Nanobody variants against ADP-ribosyl-(dinitrogen reductase) hydrolase

The target was ADP-ribosyl-(dinitrogen reductase) hydrolase from Pseudomonadota, possibly a single domain of it, with this sequence: MALVISTKIMAKLKDKHCVTKTEVLQCFSNINGEFLIDSREEHQTDPPSQWFIAETDQGRKLKVVFVFKDGDFFLKTAYPANSTEISIYKNKAQ

The site spanned helices, strands and loops, and combined hydrophobic residues with polar and charged ones. The binder was a 120-residue nanobody (VHH), whose binding loops are called CDR1, CDR2 and CDR3. It started from this sequence: QVQLQESGGGLVQPGGSLRLSCAASGFPVVFTRVNWVRQAPEKGLEWVSAIDGDGGETYYKDSVKGRFTVSRDNAKNTLYLQMNSLKPEDAAQYYCAKVQRGDGRNYYYRGQGTQVTVSS

Backbone model:
């Protein structure tokens, strides 16, 4: 069981979202709730994307999106969550 | 539920060795920093060691460096503290612990602890 982040995804996190791998790991460590299936996609992947929201150790609230496959977590993206996403996560997963 | 359970304590002579175990569940153990802390009778909690989740970087209080080794077995969700060259001042109740950040606050979780006694 590992967190797998491709070189392309790492570049996106850094360049587009200003999010570090350390921050993503902290969010996994700080989760308080369930993973949710991303139901917005019409062409859902197999296996499906899942997501959660948690704080970094410094209090930054991130939405983390991944695919769980063959016992590993493949990161798709992570970015600062907006208020709508935070409310949805609180109501559905917490 | 976050659960941590320590074991492996006991009575040893000075210079002896013990291996403590921490069985962990209810959180993504593989991604989580876990700390070892200890408390001697009538003293405060003292941080001893930690191991990170992202490649297993390890950290030690100066007084235990070279004598203690922290490790993890992610397949078993278990952390270990190998204690060698034990001294009377190492005698304490040992806990594994995690800090969880949420709702703008830090929450501290630990188990019941395991007793280490060092006597000549």
């Amino acid at each position: 069981m590992a967190l797998v982040i491709s070189t392309k995804i790492m570049a996106k996190l850094k360049d587009k979202h200003c999010v570090t791998k350390t921050e993503v790991l902290q969010c996994f460590s700080n989760i308080n709730g369930e993973f949710l299936i991303d139901s917005r996609e019409e062409h859902q992947t197999d296996p499906p994307s899942q997501w959660f929201i948690a704080e970094t150790d410094q209090g930054r609230k991130l939405k983390v999106v991944f695919v769980f496959k063959d016992g590993d977590f493949f990161l798709k993206t992570a970015y600062p969550a907006n208020s709508t996403e935070i409310s949805i996560y609180k109501n559905k997963a917490q | 539920q976050v659960q941590l359970q320590e074991s492996g304590g006991g009575l040893v002579q000075p210079g002896g060795s013990l291996r403590l175990s921490c069985a962990a569940s209810g959180f993504p153990v593989v991604f989580t920093r876990v700390n070892w802390v200890r408390q001697a009778p009538e003293k405060g909690l003292e941080w001893v060691s930690a191991i990170d989740g992202d490649g297993g970087e390890t950290y030690y209080k100066d007084s235990v460096k070279g004598r203690f080794t922290v490790s993890r077995d992610n397949a078993k969700n278990t952390l270990y503290l190998q204690m060698n060259s034990l001294k009377p001042e190492d005698a304490a109740q040992y806990y594994c612990a995690k800090v969880q950040r949420g709702d703008g606050r830090n929450y501290y979780y630990r188990g019941q602890g395991t007793q280490v006694t060092v006597s000549s």

On the target, the site comprised K21, L25, F28, S29 and N30 in helices; A2, L3, E55, T56, G59 and F73 in strands; and M1, I31, N32, F35 and D57 in loops. Numbering ran sequentially along each chain, without an antibody scheme.

All structures and binding effects here were computed, not measured. Each step edited the reference, meaning the best design so far. The starting design, which could not be placed reliably on the target, was the first reference.

The first step changed F to I at position 31 in CDR1, where the old residue's contacts were unknown. Our calculations indicated that the edit was roughly neutral toward complex formation. The variant could not be placed reliably either, leaving no structural explanation, and the edit was not kept.

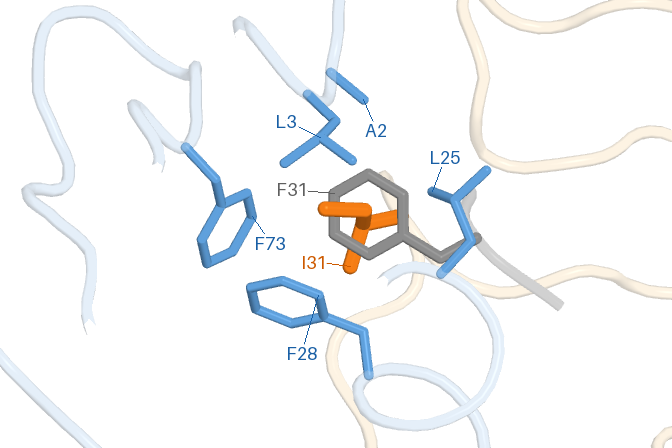
F to I at binder position 31 (old side chain gray, new one orange), with target A2, L3, L25, F28 and F73 in blue. Dashes in these pictures mark polar contacts in a single prediction; the text goes by what most predictions agree on, which may be fewer bonds.

The second step changed R to Y at position 101 in CDR3, again with no known contacts for the old residue. Predicted binding strength seemed lower than for the reference. The loss of positive charge may have mattered, but neither design had a dependable pose to support that idea. The arginine stayed.

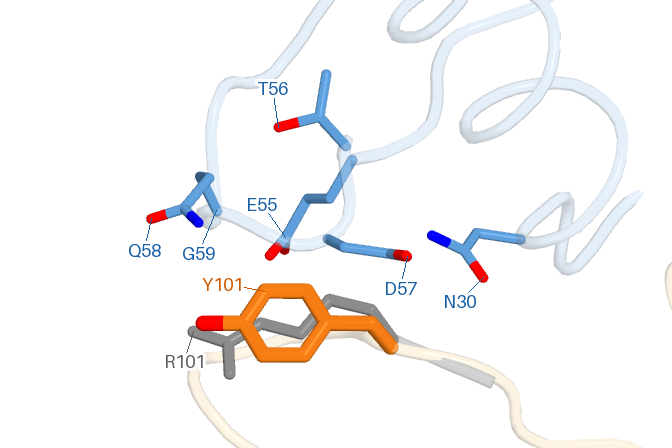
R to Y at binder position 101, with target N30 and E55 through G59.

The third step changed V to Q at position 30 in CDR1, where the valine's partners were likewise unresolved. Should the binder carry this edit, its affinity was expected to hold about steady. The glutamine rested against target M1, but that contact brought no evident advantage, and the reference was unchanged.

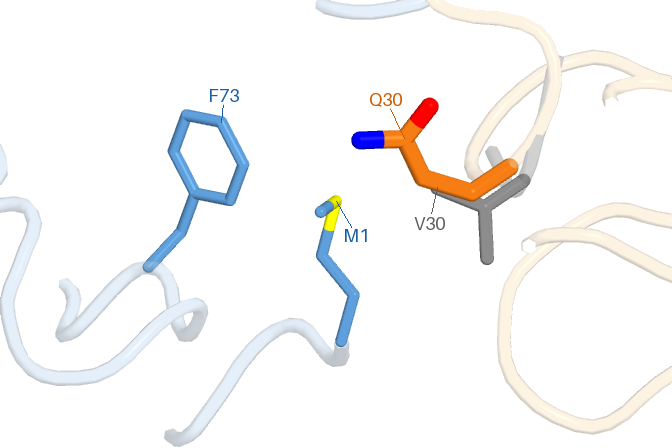
V to Q at binder position 30, with target M1 and F73.

The fourth step combined P to I at position 28 in CDR1 with V to K at position 99 in CDR3. Neither old residue had contacts that could be assigned. Our calculations indicated that the pair strongly favored complex formation, and the variant became the reference. The binder now had a defined pose, with its I28 against target F73 and its K99 just grazing target N30. Isoleucine may have supplied hydrophobic surface or freed the backbone from proline's constraint, while lysine may have influenced the shape of CDR3. Neither edit was tested alone, so neither could be given the credit.

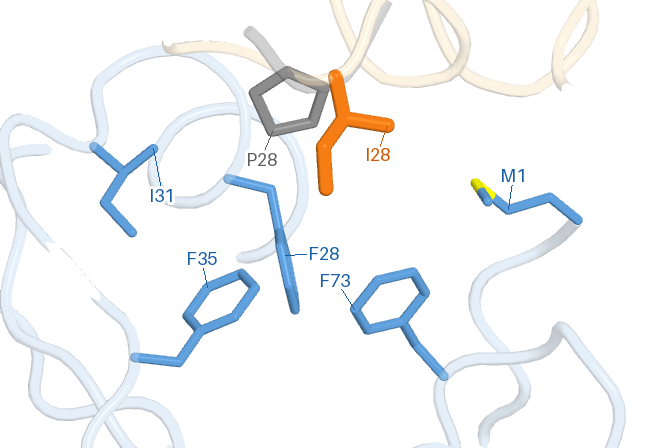
P to I at binder position 28, with target M1, F28, I31, F35 and F73.

The fifth step repeated F to I at position 31, now in a reference whose phenylalanine nestled among target A2, L3, F28 and F73. Predicted binding strength seemed far lower than for the reference. The variant had no reliable pose and was dropped. A branched aliphatic side chain probably could not replace a flat ring among the target's aromatic residues. The same edit may have looked neutral earlier because there was no settled interface to lose.

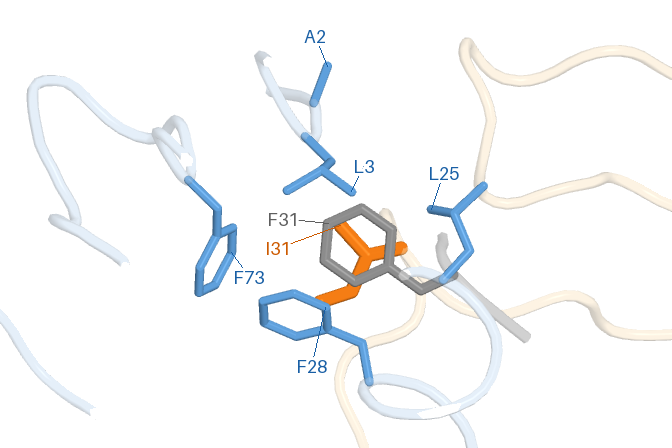
F to I at binder position 31, with target A2, L3, L25, F28 and F73.

The sixth step changed F to V at position 31, replacing the same ring beside target A2, L3, F28 and F73. With valine there, the binder's affinity was expected to fall steeply. Its placement again became uncertain, and the phenylalanine was retained. Valine is smaller still than isoleucine, which suggested that this patch needed size and shape as well as hydrophobicity.

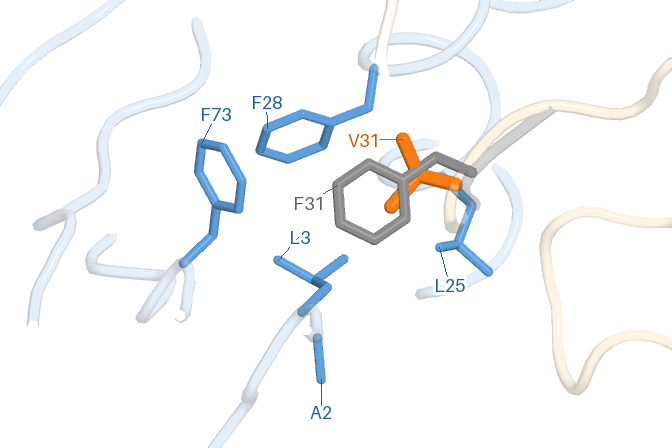
F to V at binder position 31, with target A2, L3, L25, F28 and F73.

The seventh step changed Q to E at position 100 in CDR3. The glutamine had hydrogen-bonded to the backbone of target N30 and I31 and lain against N30. Our calculations indicated that the edit strongly disfavored complex formation. No trustworthy pose remained, and the edit was discarded. Glutamate has nearly the same shape as glutamine, so the likely cause was its negative charge or its inability to donate a hydrogen bond to a backbone carbonyl.

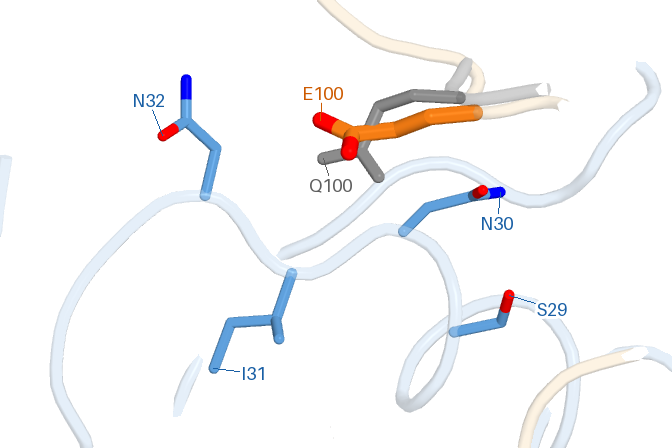
Q to E at binder position 100, with target S29, N30, I31 and N32.

The eighth step changed F to W at position 31, where the phenylalanine touched target A2, L3, F28 and F73. Modelled binding strength seemed lower than for the reference, which stayed in place. Tryptophan still met target F28 and F73 but exchanged A2 and L3 for M1 and L25, and binder I28 also reached M1. The penalty was milder than for the aliphatic residues on this reference, suggesting that an aromatic ring suited the patch but the larger one fitted less well.

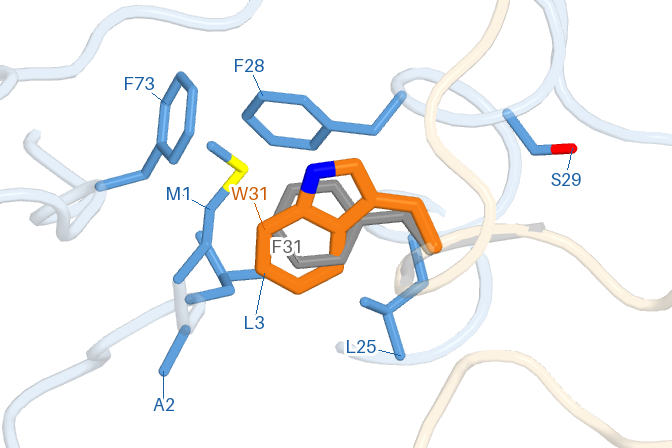
F to W at binder position 31, with target M1, A2, L3, L25, F28, S29 and F73.

The ninth step changed G to I at position 26 in CDR1, where the glycine only brushed target I31. Should the binder carry this edit, its affinity was predicted to fall sharply, so the glycine was kept. Isoleucine made the same marginal contact, while binder F27 gained packing against target F73 and binder F31 lost touch with target A2. These shifts suggested that the loop relied on glycine's small size or backbone freedom to position its other residues.

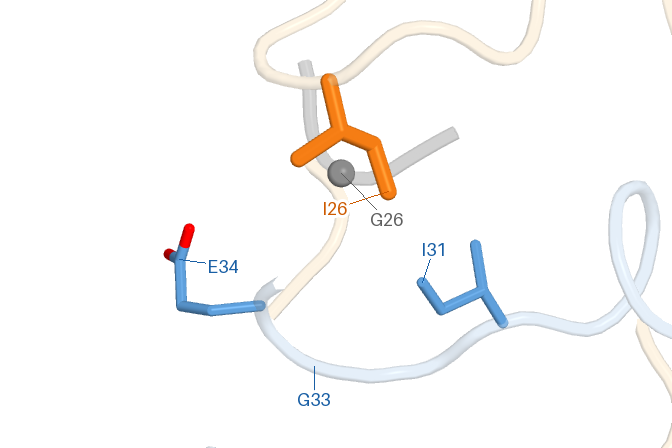
G to I at binder position 26, with the old binder laid onto the new pose, and target I31, G33 and E34.

The tenth step changed T to Q at position 32 in CDR1. The threonine had made only light contact with target S29. Our calculations indicated that the edit heavily disfavored complex formation, and it was set aside. Yet the glutamine hydrogen-bonded to the backbone of target F28 and S29 and to the S29 side chain, and packed against S29. Meanwhile binder F31 lost its contact with target A2. The longer side chain may have displaced the neighbouring ring, at a cost the added hydrogen bonds did not repay.

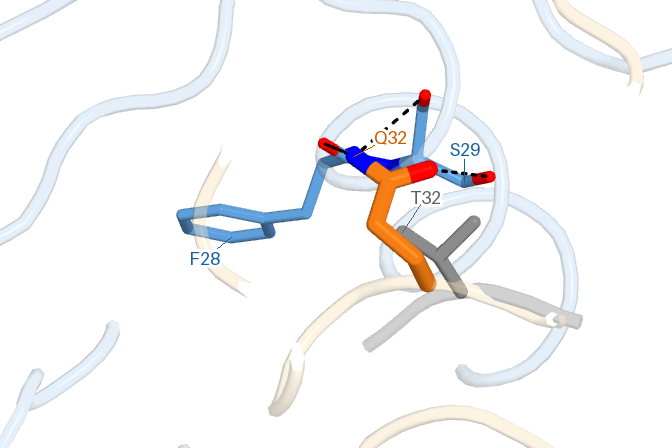
T to Q at binder position 32, with target F28 and S29.

The eleventh step paired Q to I at position 100 with G to R at position 102, both in CDR3. The glutamine had bonded to the backbone of target N30 and I31, and the glycine had skimmed target E55. Computed binding strength seemed far below that of the reference, and neither edit was kept. Binder I100 still lay against target N30 but made no hydrogen bonds to it, while R102 leaned on target N32. Losing the glutamine amide was a plausible cause, in line with the glutamate result, though the arginine could also have contributed.

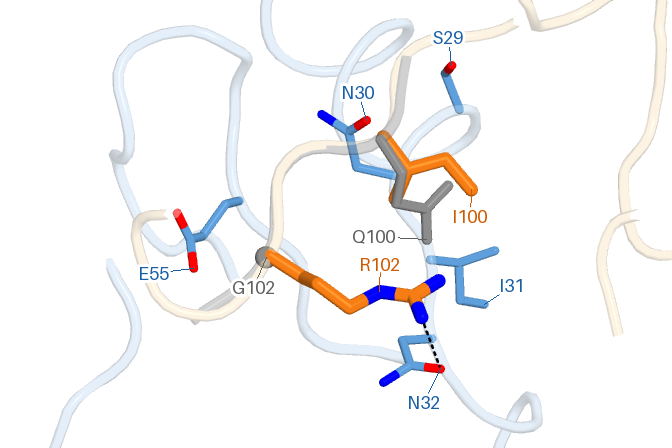
Q to I at binder position 100 and G to R at position 102, with target S29 through N32 and E55.

The twelfth step combined I to M at position 28 with R to H at position 101. The isoleucine had touched target F73. The arginine had formed a salt bridge with target E55, packed against E55 and D57, and bonded to target N30 through its own backbone. With both edits, affinity was expected to stay about level, and the reference stood. Methionine touched target M1 as well as F73. Histidine preserved the packing and backbone bond, and replaced the salt bridge with a hydrogen bond to E55. Each may have been an adequate substitute, although opposing effects could have cancelled.

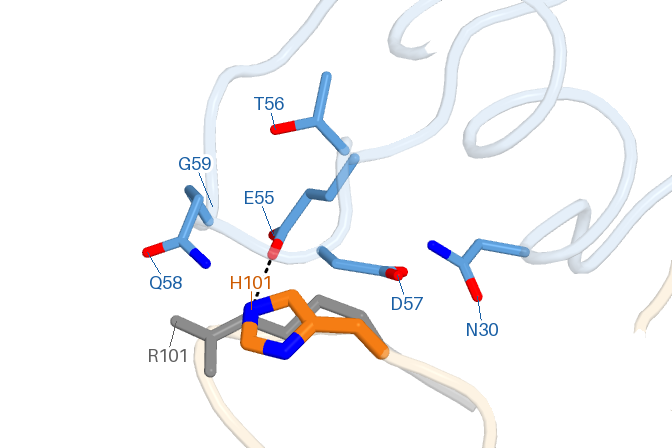
R to H at binder position 101, with target N30 and E55 through G59.

The thirteenth step changed G to S at position 102, where the glycine scarcely reached target E55. Our calculations indicated that the edit was essentially neutral toward complex formation, and it was not carried forward. Serine formed a hydrogen bond with target N32, which perhaps only offset the bonds both groups would otherwise make with water.

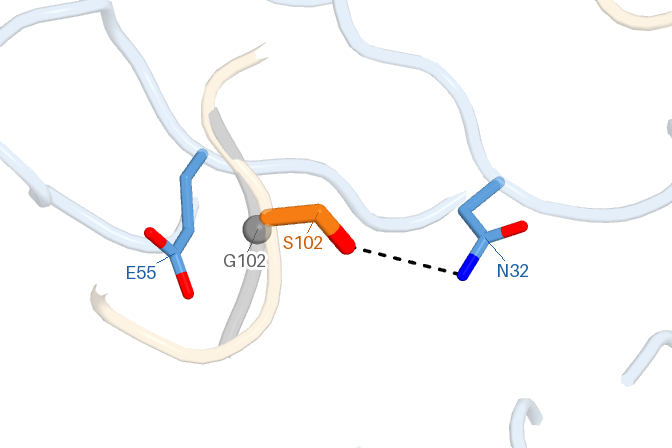
G to S at binder position 102, with target N32 and E55.

The fourteenth step changed G to Q at position 102, replacing the same glycine at the edge of target E55. Predicted binding strength seemed higher than for the reference, and this variant took its place. Glutamine packed against target N32, and binder R101 gained contact with target T56. A longer neutral side chain may have covered N32 better than serine and helped settle CDR3. Arginine had reached N32 too, but its effect could not be separated from the accompanying edit at position 100.

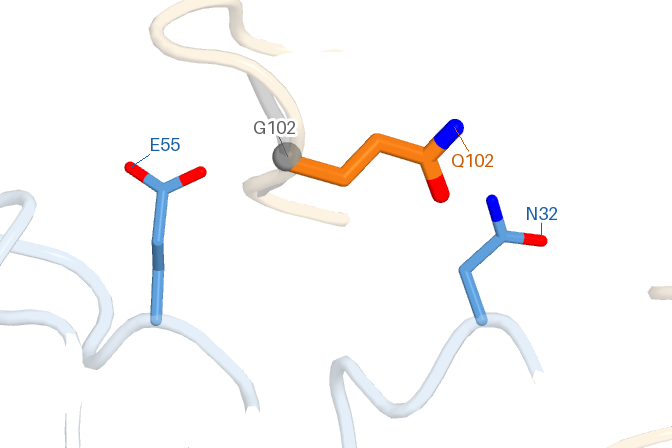
G to Q at binder position 102, with target N32 and E55.

The fifteenth step combined F to Y at position 31 with T to N at position 32. In the new reference, the phenylalanine contacted target A2, L3, L25, F28 and F73, while the threonine packed against target S29 and hydrogen-bonded to it. Should the binder carry both edits, its affinity was predicted to fall greatly. The variant could not be positioned with confidence and was dropped. A hydroxyl in the hydrophobic patch, an amide crowding position 32, or both could have been responsible.

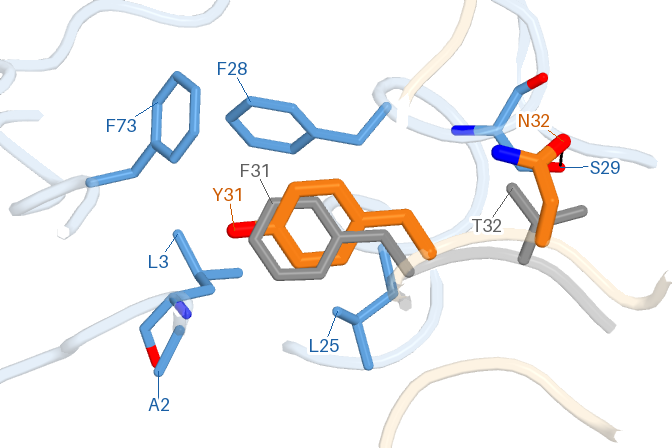
F to Y at binder position 31 and T to N at position 32, with target A2, L3, L25, F28, S29 and F73.

The sixteenth step changed T to S at position 32, where the threonine lay against target S29 and shared a hydrogen bond with it. Our calculations indicated that the edit favored complex formation, and the variant became the reference. Serine kept the hydrogen bond without the packing, and binder I28 gained contact with target F28. Removing the methyl group while keeping the hydroxyl probably let CDR1 sit more comfortably on the hydrophobic patch, consistent with the poor showing of the variants with larger residues here.

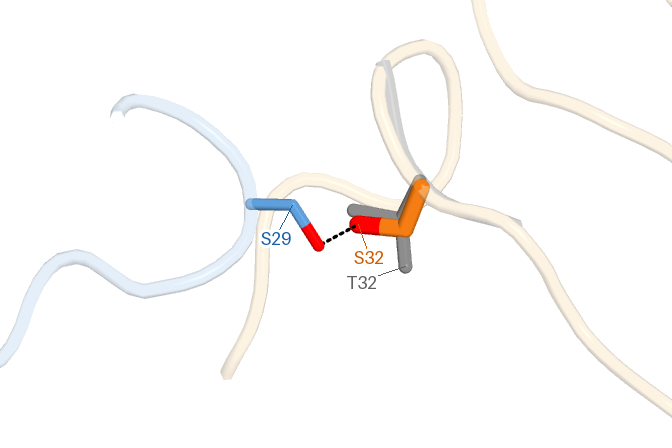
T to S at binder position 32, with target S29.

That variant was the best overall and was predicted to bind far better than the start. It carried P to I at position 28, T to S at position 32, V to K at position 99 and G to Q at position 102, giving this sequence: QVQLQESGGGLVQPGGSLRLSCAASGFIVVFSRVNWVRQAPEKGLEWVSAIDGDGGETYYKDSVKGRFTVSRDNAKNTLYLQMNSLKPEDAAQYYCAKKQRQDGRNYYYRGQGTQVTVSS

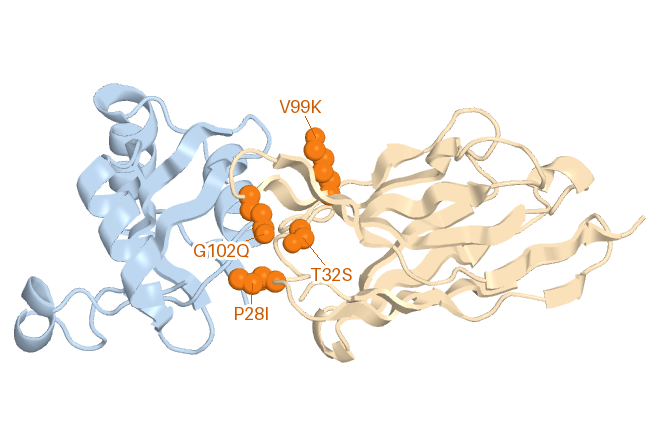
The whole final complex, with the target pale blue, the binder pale orange and the side chains that differ from the start as orange spheres.

Overall, the predictions favored a binder that met the target's hydrophobic patch with CDR1 and its polar surface with CDR3. In CDR1, they favored phenylalanine at position 31 against target A2, L3, L25, F28 and F73, with a small hydroxyl side chain at position 32 for target S29. Hydrophobic I28 and V30 on the binder lay against target F28 and M1, respectively, although the benefit of I28 was seen only together with K99. In CDR3, they favored glutamine at position 100 for the backbone of target N30 and I31, arginine or possibly histidine at position 101 for target E55, and glutamine at position 102 against target N32. Unedited binder residues completed the modelled interface: D54 in CDR2 formed a salt bridge with target K21, K98 hydrogen-bonded to target S29, and the backbone of D103 and G104 bonded to target E55. The predictions argued against aliphatic or oversized residues at binder position 31, bulk at positions 26 and 32, tyrosine at position 101, and loss of the amide at position 100.